This site poses a problem of mixed chemistry. The target, an N-acetyltransferase domain-containing protein from Actinomycetes, offers greasy side chains on its strands, bordered by loops and by charges of both signs. An antibody Fv has to cover the nonpolar patches while leaving nearby polar groups either a partner or access to water.

Target sequence: MTDAAEQHRYEGRVDGQLAAIAEYIATPDLVVFTHTEVLPGHEGRGIASQLVHQALDDVRRQGSKVLPLCPFVAGWMQRHSEGYGDLEYRSRTTITASTG

Starting Fv: VH: QVQLVQSGAEVKKPGASVKVSCKASGYTFTDYFMNWVRQAPGQGLEWMGNILPAISLTNYNEKFKNRVTMTRDTSTSTVYMELSSLRSEDTAVYYCARLKKGGLDYWGQGTLVTVSS VL: DIVMTQSPDSLAVSLGERATINCKSSQSLLESDDGKNELTWYQQKPGQPPKLLIYWGSTRASGVPDRFSGSGSGTDFTLTISSLQAEDVAVYYCQNYDIFASTFGGGTKVEIK

In silico complex, binder last:
């Protein structure tokens, strides 16, 4: 995994070939993941899941939070919420549905 | 260094719309949330919403959601806030402000919008 | 929505004396992962935009004099001016910033007695 900051994406490579990307917008307050893609010829190998795992570990090392606008990243974080739920940017605003 | 320069004061009638601009300089415009905050005469600060210019991601205070639109022009490093269906209680100074580390670290000079019959 | 409640509404303090401003939130602002409180303080002098003083509950912004300090955690926060100066006459606001929703306190006006 490589953080290609000039392209605003994490890159995953297999045998030197670009195999997956996770695009982001980095702000001082959080990292917004916008798109995840597995390139042709690399489908079905779990490469995007591995890339997202490594990318989120990198965001944690940077001390930042994640806003997962990308459905793939959002789903991954949901499935791994025990270890990665703390990394997700969450609204403190609570809708109180029933009490006055 | 970092500067946020807003458009000039406006006088509007009830029912009209106003569009306030905020031109940013001295930093990477697309990578910071830009916020709009207003202050009615003699009153406190009220958050209206924000925009992330890189992708035009907007978040609005529910109070204004149906009347406010925030946009940006990346070629001029400018954000805009448009408020429609103006009422007298919308008379206020409108500020743009940049988010960094959970705080609004740079503010525009403010734009007075007066809504009167 | 988070409600931010400041007290007092106004405060008169003699030059060189300590000014204390309180802010209470309706929900905890403490981020469990990093121990940071998402609570910010601003100073607004007449005719000027607000100026950032303190972020994360207690971290002074660049250029802010040492006499300004923030303390507290969770739901109860305090801004202290240890020795009030003439240029500190202003209205002070606390804020919780959330990307999806932000709330300011009602403000505390500080005057010289």
């Amino acid at each position: 995994m490589t953080d290609a900051a000039e392209q605003h994406r994490y890159e995953g490579r297999v045998d030197g070939q670009l195999a997956a990307i996770a695009e982001y917008i980095a702000t001082p307050d959080l990292v917004v993941f916008t798109h995840t893609e597995v390139l042709p010829g690399h489908e079905g190998r779990g490469i995007a899941s591995q890339l997202v795992h490594q990318a989120l570990d990198d965001v944690r090392r940077q001390g930042s939070k994640v806003l997962p606008l990308c459905p793939f990243v959002a789903g991954w974080m949901q499935r791994h919420s025990e270890g990665y739920g703390d990394l997700e940017y969450r609204s403190r605003t609570t809708i109180t549905a029933s009490t006055g | 260094q970092v500067q946020l320069v807003q458009s000039g004061a406006e006088v509007k009638k009830p029912g009209a719309s106003v569009k306030v601009s905020c031109k940013a300089s001295g930093y990477t415009f697309t990578d910071y949330f830009m916020n709009w905050v207003r202050q009615a005469p003699g009153q406190g600060l009220e958050w209206m919403g924000n925009i992330l210019p890189a992708i035009s991601l907007t978040n609005y205070n529910e109070k204004f959601k149906n009347r406010v639109t925030m946009t940006r022009d990346t070629s001029t490093s400018t954000v805009y806030m448009e408020l429609s269906s103006l009422r007298s209680e919308d008379t206020a100074v409108y500020y743009c402000a940049r988010l960094k580390k959970g705080g609004l670290d740079y503010w525009g000079q403010g734009t007075l919008v007066t809504v009167s019959s | 929505d988070i409600v931010m409640t400041q007290s007092p509404d106004s405060l008169a303090v003699s030059l060189g004396e300590r000014a204390t401003i309180n802010c209470k939130s309706s929900q905890s602002l403490l981020e469990s992962d990093d121990g940071k409180n998402e609570l910010t303080w601003y100073q607004q002098k007449p005719g000027q935009p607000p100026k950032l003083l303190i972020y994360w509950g207690s971290t002074r912004a660049s250029g802010v004099p040492d006499r300004f300090s923030g303390s507290g955690s969770g739901t109860d926060f305090t801004l202290t001016i240890s020795s009030l100066q003439a240029e500190d006459v202003a209205v002070y606001y606390c804020q919780n910033y959330d990307i999806f929703a932000s709330t300011f306190g009602g403000g505390t006006k500080v005057e010289i007695k």

Numbering runs sequentially along each chain, without an antibody numbering scheme, and binder residues are marked heavy or light. All structures and outcomes here are computed predictions, not laboratory measurements.

At the outset, heavy Y32, F33, L52 and A54 cover the target stretch from I25 to L30, while heavy CDR-H3 meets target P28 and D29. Light CDR-L3 lies along target Y89 to R92, and light CDR-L1 faces target K65. The starting Fv is the first running best.

## Glycine, proline and lysine

What happens with heavy A54G and light D98P/F100K?

Prediction: The mutant ranks far worse, with no reliable placement on the target. Previously, heavy A54 touched target I25, light D98 hydrogen-bonded to target S91 and R92, and light F100 rested against target L67, Y89 and S91. Proline cannot reproduce those side-chain hydrogen bonds, and lysine puts charge where a ring sat. Either could be costly, but their effects cannot be separated.

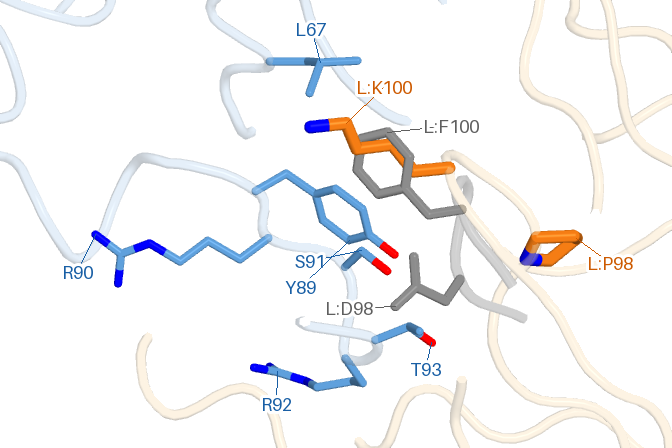
Light F100K and D98P beside target L67 and Y89 to T93, with old side chains gray, new ones orange and target residues blue. Here and below, any dashes link polar atoms that lie close in one sampled model; some don't hold up in repeat predictions, and the text doesn't count them.

## Rearranging charges

How does heavy L99D/K101H with light D33E fare?

Prediction: Binding is predicted to be weaker. Light E33 keeps the salt bridge to target K65 and reaches target R60 and L87 too. However, heavy position 99 loses contact with target D29, and heavy H101 trades a backbone hydrogen bond to that residue for contact with target P28. Introducing an acid near target D29 plausibly outweighs the light chain's gains.

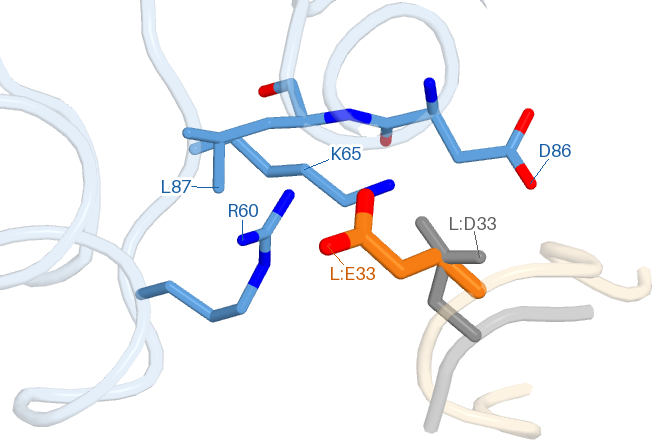
Light D33E with target R60, K65, D86 and L87.

## The leucines of CDR-H2

What follows from heavy L52F/L57N with light S28N?

Prediction: The ranking falls sharply, and no dependable complex emerges. Heavy L52 had covered target I25 and T27, heavy L57 had met target L69, and light S28 only grazed target R92. Crowding by phenylalanine or a polar amide facing leucine could each explain the fall.

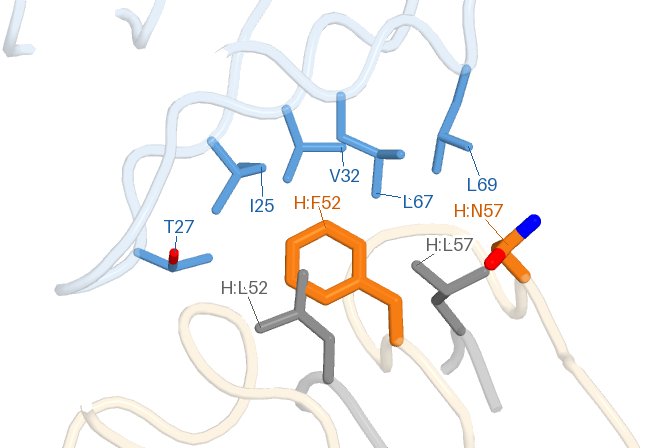
Heavy L52F and L57N near target I25, T27, V32, L67 and L69.

## Aspartates out and in

What do heavy D31S/L57D and light I99D do together?

Prediction: Modelled binding is much weaker. The Fv shifts, with heavy D57 now hydrogen-bonding to target Y89 and S91 and light D99 forming a salt bridge to target R92. Heavy position 31 stays peripheral. The new bonds apparently cannot repay the nonpolar contacts given up, those of heavy L57 with target L69 and of light I99 with target L30 and Y89.

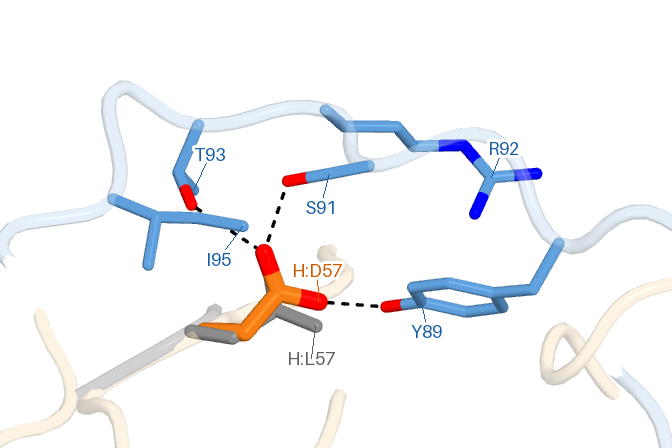
Heavy L57D near target Y89, S91, R92, T93 and I95, with the old binder laid onto the new pose.

## Glutamine, histidine and aspartate

Where does heavy L52Q/G102H with light F100D rank?

Prediction: Far below the running best, and without a trustworthy pose. Heavy L52 and light F100 had supplied nonpolar cover, and heavy G102 had bonded to target D29 through its backbone. Polar replacements probably suit the covered patches poorly, and histidine may crowd the glycine's spot, though no single cause is isolated.

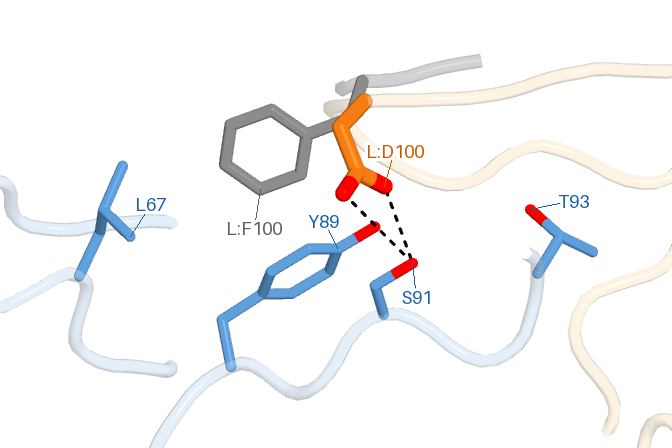
Light F100D with target L67, Y89, S91 and T93.

## Three modest changes

What comes of heavy A54G/K101R with light E31D?

Prediction: Predicted binding is stronger, and all three mutations enter the running best. Light D31 retains the salt bridges to target K65 and R92 while nestling against the arginine. Heavy R101 preserves the backbone bond to target D29, and heavy G54 merely brushes target I25. The shorter acid may fit more snugly, but credit belongs to the set. Heavy A54G now looks an unlikely cause of the first mutant's fall.

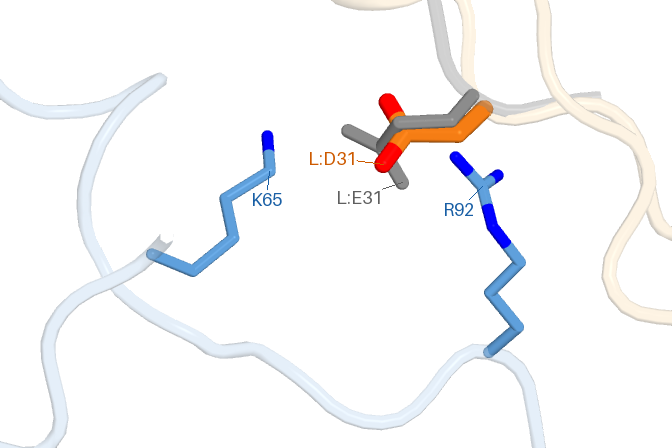
Light E31D with target K65 and R92.

## A ring at heavy 57

What does heavy L57Y do alone?

Prediction: It ranks better and becomes the running best. Leucine reached target L69, whereas tyrosine spans both target L67 and L69. Heavy L52 also gains target V32 and light I99 gains target L67, although light D98 loses a hydrogen bond to target Y89. A broad ring seems to cover this nonpolar patch more completely, consistent with the poor showing of mutants carrying asparagine or aspartate here.

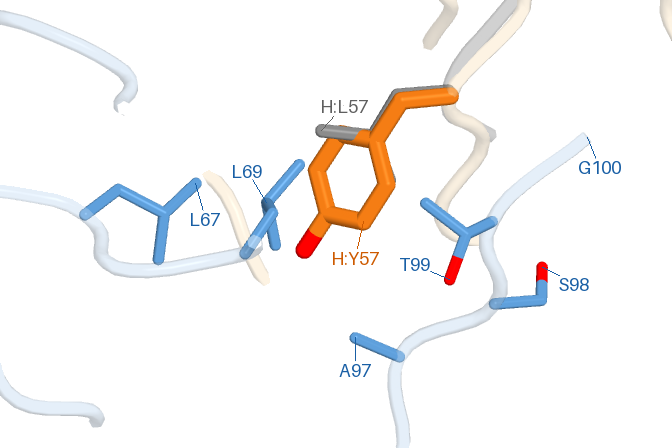
Heavy L57Y with target L67, L69 and A97 to G100.

## Glycine in CDR-H3

What is the effect of heavy K100G?

Prediction: The ranking is essentially unchanged, so the running best stays. The lysine lay against target P28, which glycine only skims. Heavy L52 loses target T27, and heavy L99 and R101 lose their contacts with target D29. These contacts may be worth little, or their loss may be offset in ways the structure does not reveal.

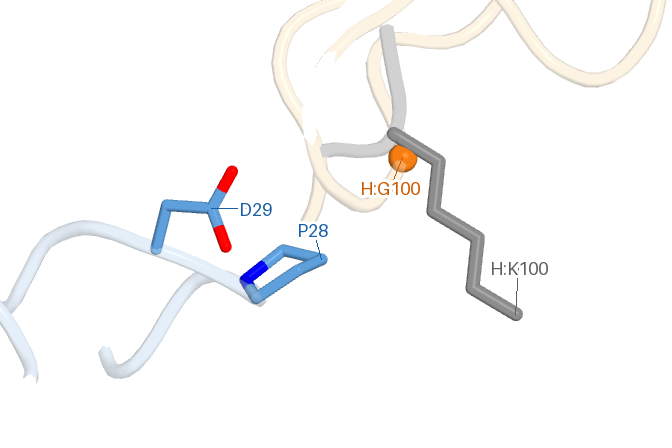
Heavy K100G beside target P28 and D29.

## The same glycine in company

What if heavy K100G comes with light D33S/Y97N?

Prediction: This combination ranks better, and the running best takes all three mutations. Light D33 had formed salt bridges with target K65 and R90 but also pressed against the acidic target D86. Serine hydrogen-bonds to target K65 and sits by target D86 uncharged, plausibly relieving repulsion. Light position 97 only grazes target Y89 before and after. Since heavy K100G was neutral alone and loses the same contacts here, the light mutations probably supply the gain, in unknown shares.

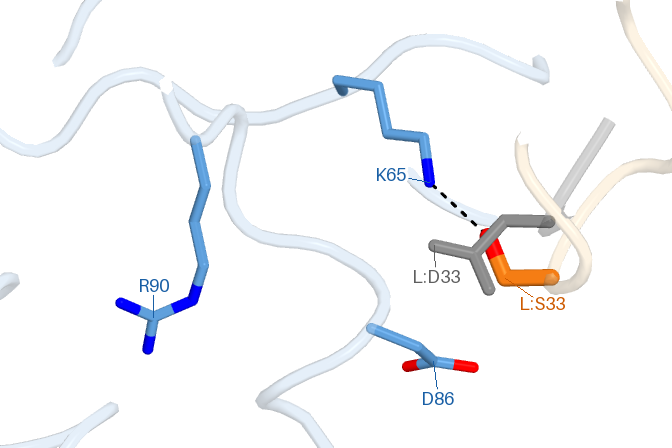
Light D33S with target K65, D86 and R90.

## CDR-H1 and CDR-L3 together

How does heavy F33K with light I99T/A101P compare?

Prediction: It ranks much worse, and its position on the target is unresolved. Heavy F33 had leaned on target T27, while light I99 covered target L30 and Y89 and bonded to the latter through its backbone. Light A101 hardly reached target T93. Lost hydrophobic surface is a likely cause, though proline could also distort the loop.

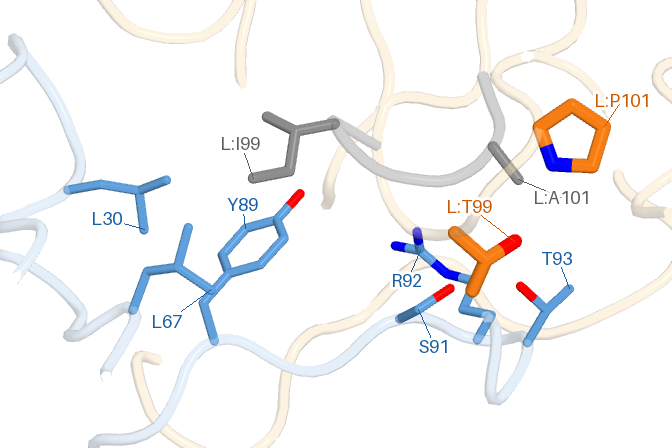
Light I99T and A101P near target L30, L67, Y89 and S91 to T93, with the mutant laid onto the earlier design's pose.

## Glycine at heavy 33

What happens with heavy F33G by itself?

Prediction: Expected binding is far weaker. Contact with target T27 nearly vanishes, heavy L52 loses target I25 and V32, and light I99 loses target L30. New contacts, including a salt bridge from light D34 to target K65, do not compensate. The ring appears to support its neighbours' packing as well as its own.

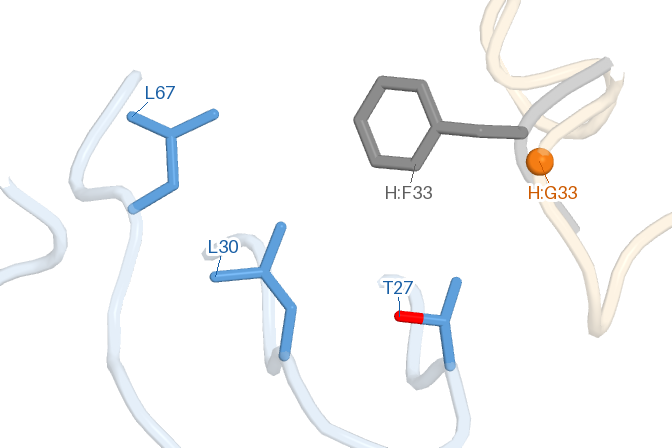
Heavy F33G with target T27, L30 and L67.

## Around the rim

What results from heavy D31S with light D34T/K36R?

Prediction: The mutant ranks about level and is not carried forward. Heavy S31 skims target I25 to P28 much as aspartate did. Light T34 makes fuller contact with target K65, and light R36 just reaches target G63, while light I99 loses target L30. These edge positions seem tolerant, which also points away from heavy D31S as the cause of the earlier shifted mutant's decline.

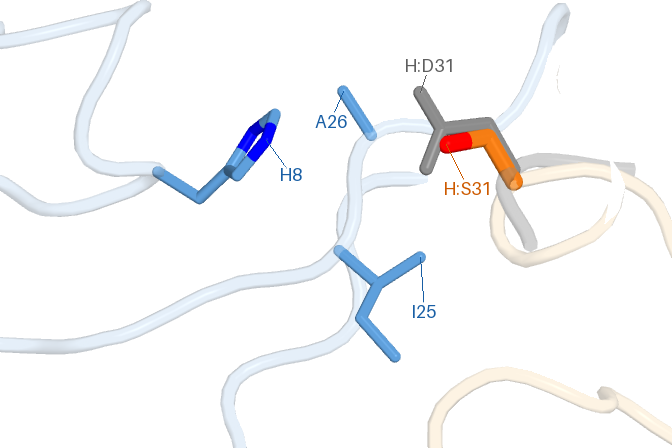
Heavy D31S near target H8, I25 and A26.

## Tyrosine at heavy 52

How does the interface respond to heavy L52Y with light S33N/E38I?

Prediction: Computed binding drops steeply. Heavy Y52 keeps target I25, adds target T27 and bonds to the backbone of target A26, but gives up target V32. Heavy I55 loses target T34 and heavy Y57 loses target L67, suggesting that the ring displaces the loop. Light N33 also forfeits the hydrogen bond to target K65, and light I38 loses a faint contact with target R92, so the blame may be shared.

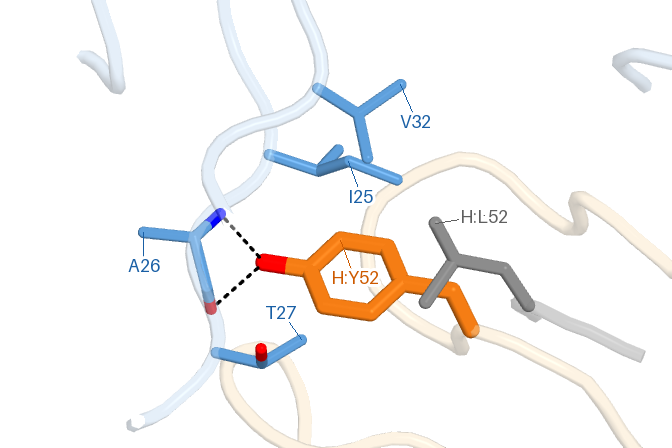
Heavy L52Y with target I25, A26, T27 and V32.

## A hydroxyl at light 100

What difference does light F100Y make?

Prediction: Hardly any in ranking, and the running best keeps phenylalanine. Tyrosine still lies along target Y89, R90 and S91. It releases target L67, which light I99 picks up. The shared ring probably does the work, with no evident benefit from the hydroxyl.

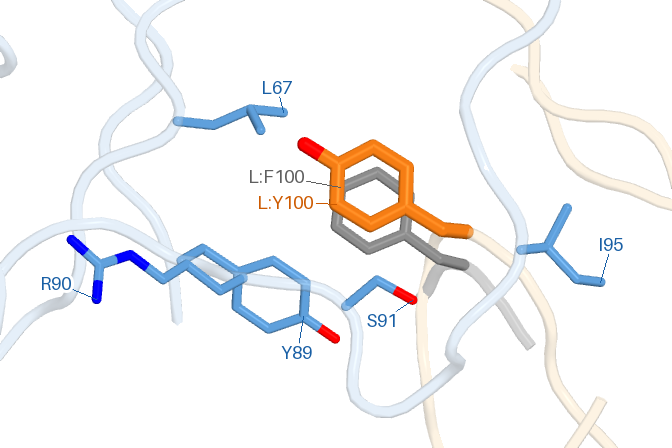
Light F100Y with target L67, Y89, R90, S91 and I95.

## Trimming heavy side chains

What does heavy L52T/Y57F/L99A bring?

Prediction: A far worse ranking. Heavy T52 holds target I25 but no longer reaches target V32, and light F100 loses target R90. Heavy F57 still covers target L67 and L69, and heavy position 99 remains marginal beside target P28. The shortened side chain at heavy 52 is the likeliest cause, though a role for the tyrosine hydroxyl cannot be excluded.

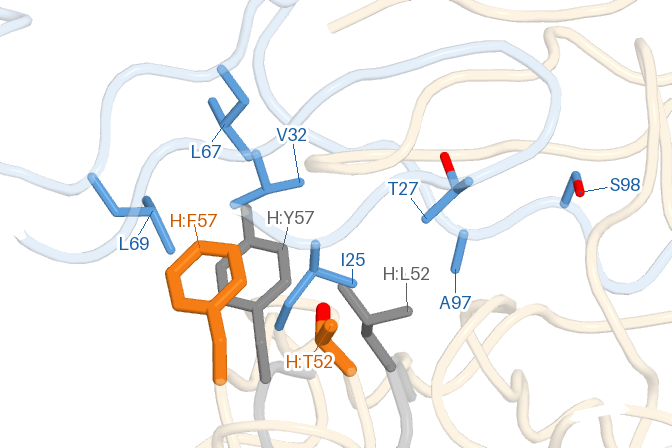
Heavy Y57F and L52T with target I25, T27, V32, L67 and L69.

## What this target asks for

The overall best carries heavy A54G/L57Y/K100G/K101R and light E31D/D33S/Y97N. It ranks far better than the start, with a confidently predicted interface.

Final Fv: VH: QVQLVQSGAEVKKPGASVKVSCKASGYTFTDYFMNWVRQAPGQGLEWMGNILPGISYTNYNEKFKNRVTMTRDTSTSTVYMELSSLRSEDTAVYYCARLGRGGLDYWGQGTLVTVSS VL: DIVMTQSPDSLAVSLGERATINCKSSQSLLDSSDGKNELTWYQQKPGQPPKLLIYWGSTRASGVPDRFSGSGSGTDFTLTISSLQAEDVAVYYCQNNDIFASTFGGGTKVEIK

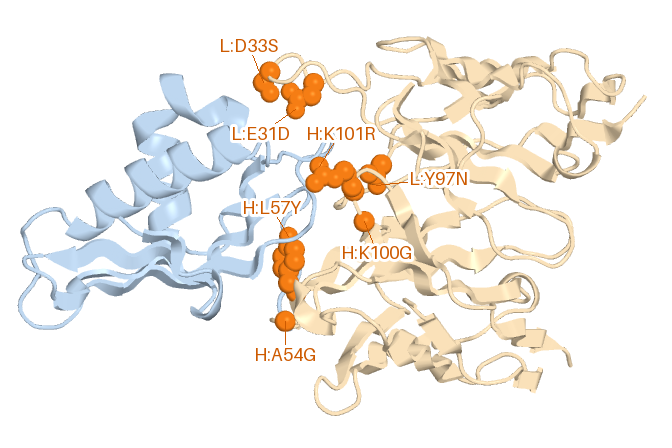
The final complex, with the target pale blue, the binder pale orange and side chains that differ from the start as orange spheres.

The predictions favor a well-fitted hydrophobic centre. Single mutations give the clearest evidence, supporting phenylalanine at heavy 33 against target T27, tyrosine at heavy 57 across target L67 and L69, and either ring at light 100 along target Y89 to S91. Combined mutations suggest keeping heavy L52 on target I25 and V32, and light I99 on target L30 and Y89. Heavy Y32, I55 and G102 also engage target P28, T34 and D29, respectively.

At the polar edge, the favored arrangement is a short acid at light 31 for target K65 and a small neutral hydrogen-bonding residue at light 33 beside target D86. Heavy 31 and 100 and light 34 and 36 appear more forgiving. The predictions argue against removing the heavy 33 ring, resizing heavy 52, placing an acid near target D29, or trading central nonpolar contacts for charged ones, even when new salt bridges form.